Client: The target is a bacterial plasmid stabilization protein.

Target sequence: MTDYRFTSSALTELKQATLHYEEMENGLGGSFLDEVDATVARILADPNAWHPLSPRTRRCRTHRFPFGLPYQIRSTEILITAVMDLRRDPTRWKTLL

Starting binder: MRKPHGNLSPRTREFVVIILYRFFGLPMEEARRMSLEEIYEFVLRHAPNGSFIEQLIIHMLFP

A model of the two together, with the target as the first chain:
Amino acid sequence: MTDYRFTSSALTELKQATLHYEEMENGLGGSFLDEVDATVARILADPNAWHPLSPRTRRCRTHRFPFGLPYQIRSTEILITAVMDLRRDPTRWKTLL
Amino acid sequence: MRKPHGNLSPRTREFVVIILYRFFGLPMEEARRMSLEEIYEFVLRHAPNGSFIEQLIIHMLFP
């Protein structure tokens, strides 16, 4: 199994989204976290399978929520760089990669 | 130098409580009574090493 890590900013985004969903409905924040976990598992199972955003960055989408997880394949780990709401302007996070 | 966050905002505290319940089955009432050090030790004992849940809790406790 390939090691992976979230950046500090990605962890902050994850927290904010989780709380947003939990405020909408009890238990929905937990469901979002489950989906993020499943998305990470998909990335780790085949890191080169997912949509390239740039030479060094790819994105894997969550299935049950409108989110994308951009990531980079580093020498010793997969680095998750954001937890991005795809309903917002997707070009914002592209300029950050 | 790593130190537990002295105070978590109420919103961040609730986030941690949600994680502890959902992923470890810890009753929310019990989690709300735990100190930050107790939460940290609980997560280190129970989370798979390097899991995103461990990373997330550590980020919240040691920003």

Consultant: All structures and outcomes here are predicted rather than measured, and real binding may differ.

Client: The first step is R11W+L56W. Binder R11 touches target L19 and pairs with E23, while binder L56 rests on target L11 and L14. Would this help or hurt?

Consultant: Hurt, by prediction. No reliable bound arrangement emerges. The lost charge or the added bulk could be responsible.

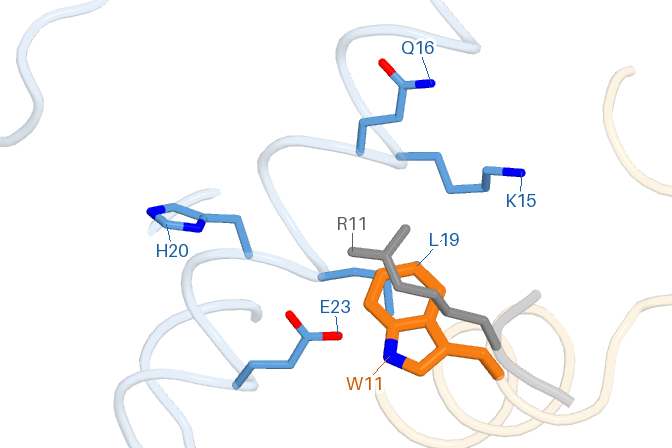
R11W overlaid on the earlier pose near target L19 and E23, with the old side chain gray, the new one orange and target residues blue. Here and below, any dashes link polar atoms that lie close in one sampled model; some don't hold up in repeat predictions, and the text doesn't count them.

Client: Binder F15 lies against target K15, T18 and L19, and binder Q55 hydrogen-bonds to the target backbone at Y4 and F6. Does F15I+Q55K reduce affinity?

Consultant: Yes, predicted affinity falls. The complex is too uncertain to read, and the two effects cannot be separated.

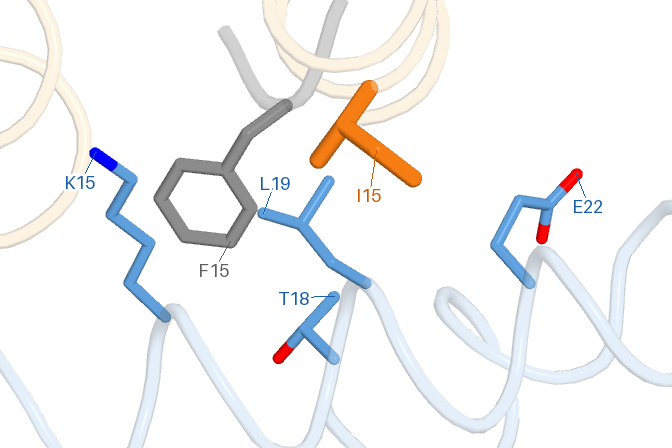
F15I beside target K15, T18, L19 and E22.

Client: The binder's terminal P63 has no lasting target contact. Is binding worse after P63Q?

Consultant: No, it is predicted to be far better, so this becomes the template, the best design so far, on which further replacements are made. Q63 makes no lasting contact here either. Elsewhere, binder F15 gains target L33 and binder M60 gains target L11, but other contacts disappear, leaving the improvement unexplained.

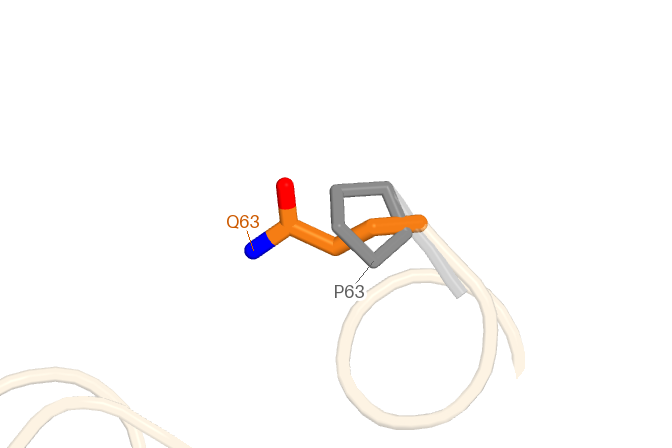
P63Q, with no target residue near enough to draw.

Client: Binder Q55 bonds to the backbone of target Y4 and touches R5, while binder H59 meets target S8 and L11. Should Q55F+H59L keep, gain or lose binding?

Consultant: It is likely to lose a great deal. F55 lies along target Y4, R5 and F6, and L59 retains only target L11. Binder positions 55 and 52 both lose their bonds to Y4, suggesting that greasy contact is a poor substitute for hydrogen bonding to this strand.

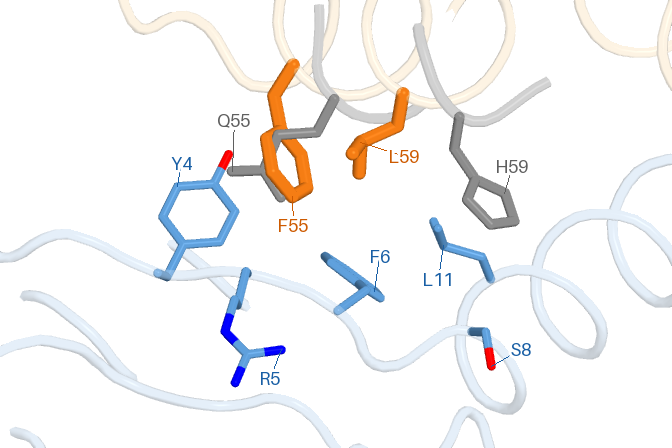
Q55F+H59L with target Y4, R5, F6, S8 and L11.

Client: I19, in binder helix 1, only grazes target L33. Would I19K strengthen the grip?

Consultant: No, the modelled grip is far weaker, with no dependable placement. Lysine probably brings a charge into a hydrophobic area.

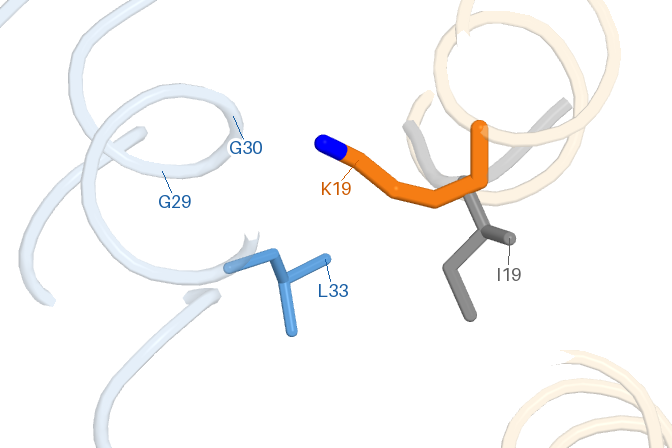
I19K near target G29, G30 and L33.

Client: F52, in binder helix 4, sits among target F6, L14, V36 and D37, with a backbone hydrogen bond to Y4. Would you call F52L stronger or weaker?

Consultant: Far stronger in the prediction, and it joins the template. Leucine keeps those contacts, while binder Q55 and R22 gain bonds to the target backbone at F6 and G27, respectively. A few peripheral contacts go, but the smaller hydrophobic side chain may let the binder settle better.

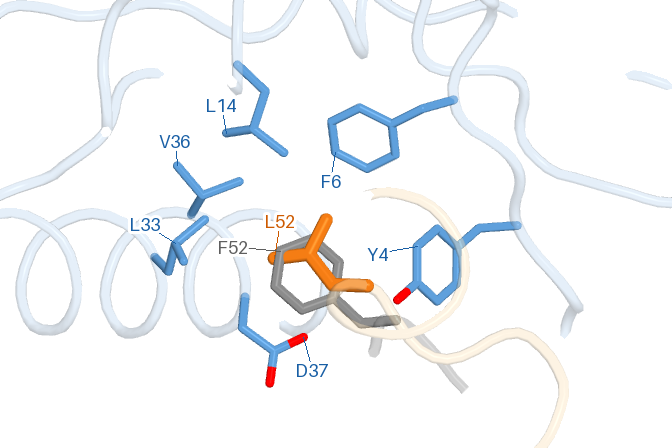
F52L among target Y4, F6, L14, V36 and D37.

Client: Binder I18 leans on target E22. Would I18K help or hurt?

Consultant: Neither, really, as computed, so the template stays. Lysine adds a salt bridge to target E22 and a hydrogen bond to N26. These may only repay the cost of shedding water.

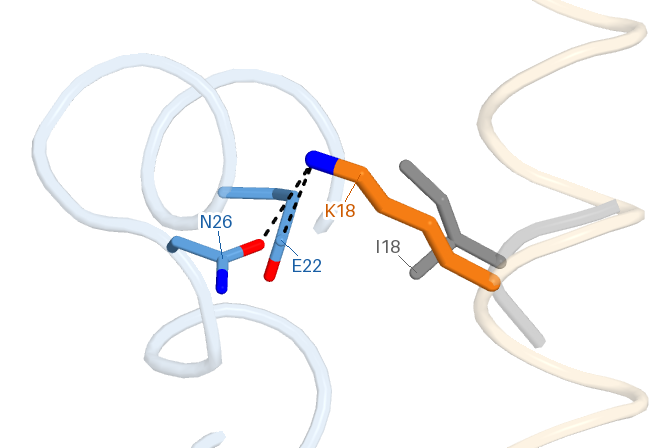
I18K beside target E22 and N26.

Client: Binder H59 touches target S8 and L11 and hydrogen-bonds to target T12. Does H59F reduce affinity?

Consultant: No, predicted affinity is about level, and histidine stays. Phenylalanine covers the same residues without the bond, so a ring's packing may be enough.

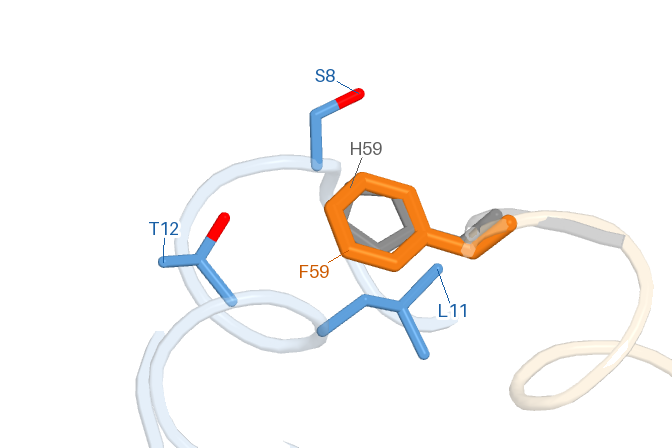
H59F against target S8, L11 and T12.

Client: Binder L52 nestles among target F6, L14, V36 and D37. Is L52E worse than the template?

Consultant: Yes, it is expected to bind far worse, and no credible complex appears. Glutamate would presumably bury a negative charge in a mostly oily pocket beside acidic D37.

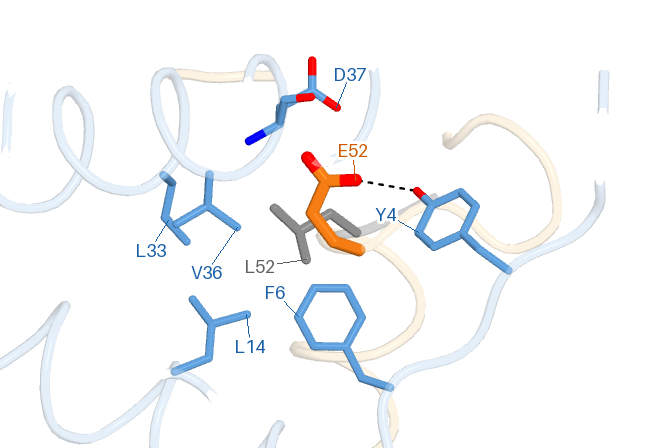
L52E among target F6, L14, V36 and D37.

Client: Binder R22 meets target G27 and G30 and pairs with D34, while binder H59 contacts target S8, L11 and T12. Is R22Q+H59M expected to keep, gain or lose binding?

Consultant: It is likely to lose heavily, and its placement is uncertain. A salt bridge and a ring go together, so neither can be blamed alone.

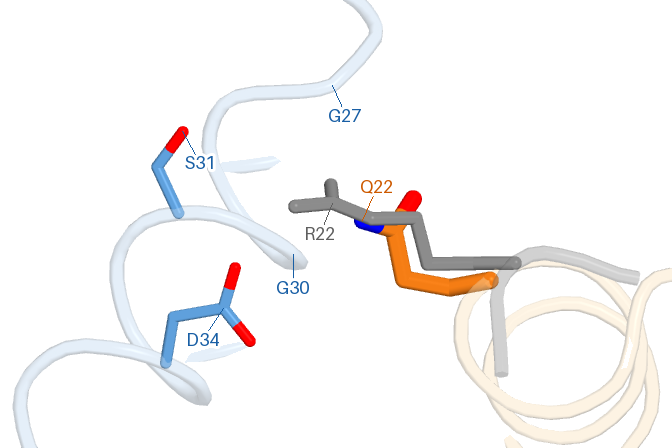
R22Q near target G27, G30, S31 and D34.

Client: Binder Q55 bonds to the backbone of target F6 and touches L11. Would Q55I tighten the grip?

Consultant: No, the predicted grip weakens greatly. Isoleucine touches target Y4 and L11, but its side chain cannot hydrogen-bond to the strand, which is the likely cost. Binder R22 also loses its bond to target G27.

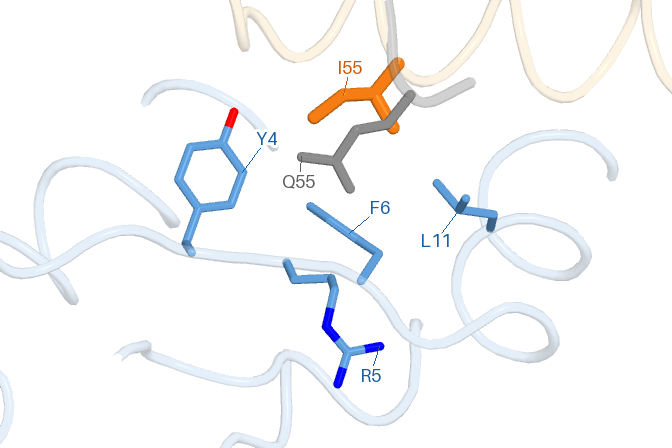
Q55I with target Y4, R5, F6 and L11.

Client: Binder R11 rests on target L19 and pairs with E23. Is R11K stronger or weaker?

Consultant: Neither; modelled binding is comparable, and arginine stays. Lysine keeps the salt bridge, which may be what matters, although the L19 contact goes, as does the bond from binder T12 to target K15.

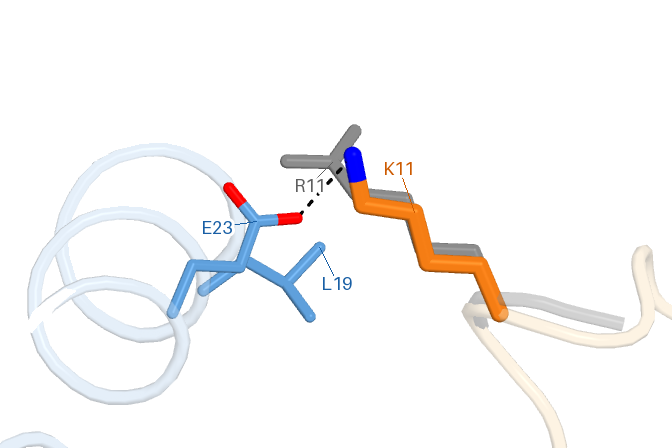
R11K beside target L19 and E23.

Client: Binder T12 hydrogen-bonds to target K15, and binder F15 covers target T18 and L19. Would T12E+F15L help or hurt?

Consultant: Help, by prediction, and both enter the template. E12 forms a salt bridge with target K15, L15 keeps the old contacts and adds target E22, and binder L52 reaches target L33. Charge pairing, a better fit or both could explain it.

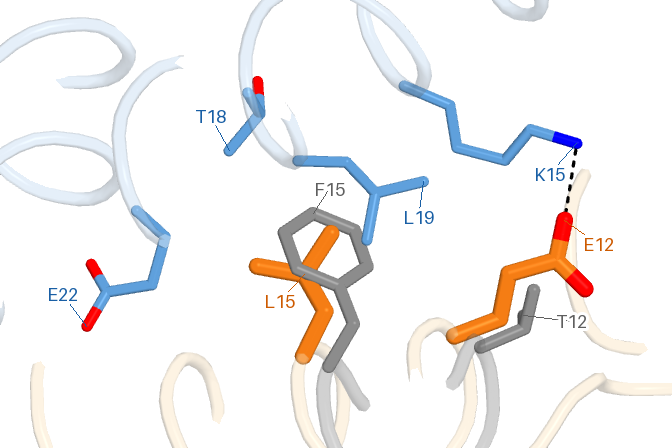
T12E+F15L with target K15, T18, L19 and E22.

Client: Binder N7 is in a loop with no lasting target contact, and binder I18 touches target E22. Does N7H+I18K reduce affinity?

Consultant: No, computed affinity hardly moves, and neither is kept. H7 stays unengaged, while K18 again bonds to target E22 and N26 without evident benefit.

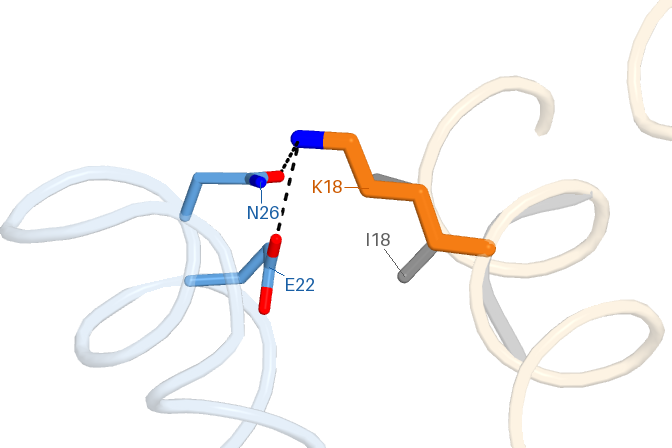
I18K near target E22 and N26.

Client: Binder R22 bonds to the backbone of target G27, touches G30 and pairs with D34. Is R22S worse than the template?

Consultant: No, it is predicted to bind about the same, and the template stands. Serine holds none of those contacts, so they seem dispensable. That casts suspicion on H59M in the earlier pair, though both the template and the replacement at 22 differ.

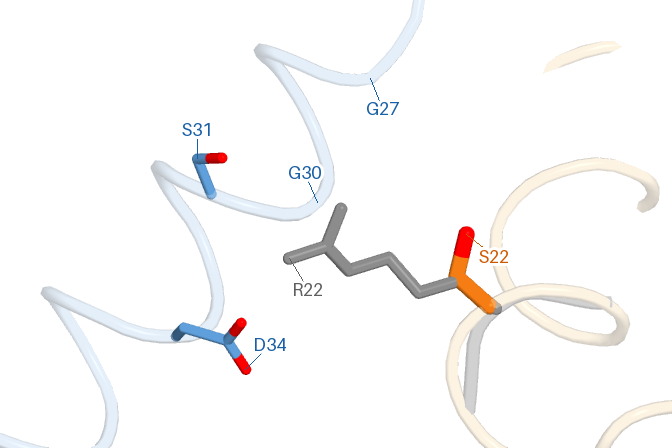
R22S near target G27, G30, S31 and D34.

Client: Binder G50, in a loop, brushes target Y4, and I53, in binder helix 4, just reaches target L33. Should G50A+I53W keep, gain or lose binding?

Consultant: It is likely to lose binding. A50 remains marginal, and W53 lies on target L33 and D37. Binder L15, R22 and L52 each lose contact, with target E22, G27 and L33 respectively. Tryptophan may crowd the interface, or the loop may need glycine's flexibility.

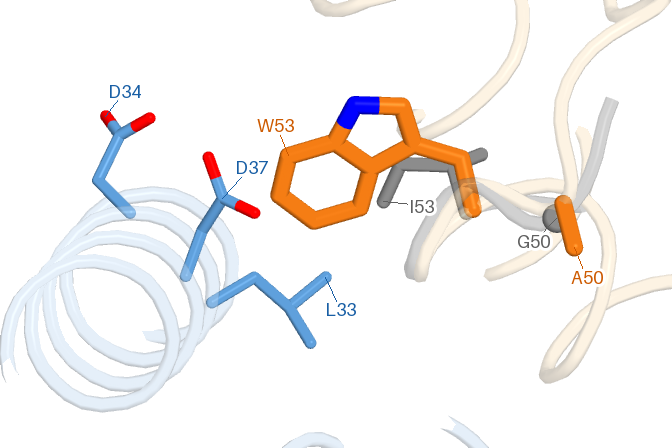
G50A+I53W with target L33, D34 and D37.

Client: Binder F23 covers target G30 and L33, while binder G50 skims target Y4. Would F23L+G50I strengthen the grip?

Consultant: No, the expected grip is far weaker. L23 has no lasting contact, I50 gains little, and binder L15, R22 and L52 lose the same contacts again. Leucine may be too short, or isoleucine may strain the loop.

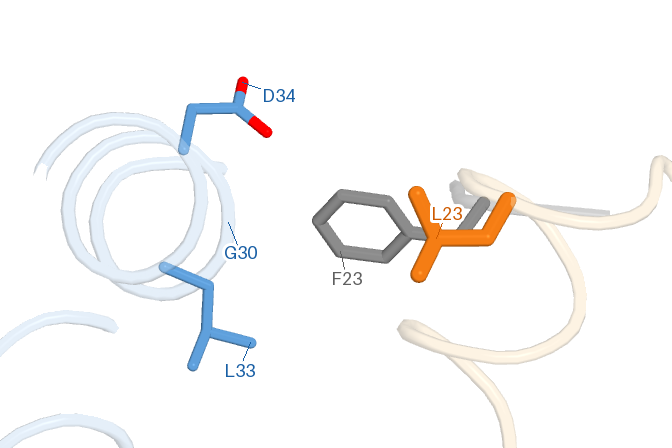
F23L near target G30, L33 and D34.

Client: Which design ranks best overall?

Consultant: The one carrying T12E+F15L+F52L+P63Q. It is predicted to bind far better than the start, with a confidently modelled interface in which Q63 now hydrogen-bonds to target K15.

Its sequence: MRKPHGNLSPRERELVVIILYRFFGLPMEEARRMSLEEIYEFVLRHAPNGSLIEQLIIHMLFQ

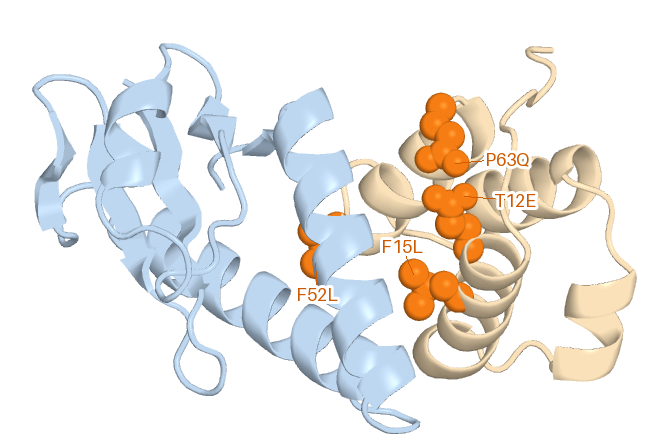
The final complex, with the target pale blue, the binder pale orange and side chains changed from the start as orange spheres.

Client: What does this target want from a binder?

Consultant: On binder helix 4, the predictions favor leucine at 52 for the pocket around target F6, L14 and V36, and glutamine at 55 to bond to the strand's backbone. Histidine or phenylalanine suits 59, with binder L56 and M60 packing alongside. Glutamine is preferred to proline at 63.

On helix 1, they favor hydrophobic residues at 19 and 23 against target L33, and glutamate at 12 together with leucine at 15, facing target K15 and L19. Arginine or lysine at 11 pairs with target E23, while binder position 18 tolerates lysine and 22 tolerates serine.

They argue against charge at 19 or 52 and hydrophobic replacements at 55. Less certainly, since these come only in pairs, they disfavor tryptophan at 11, 53 or 56, shrinking binder F23 and replacing binder G50.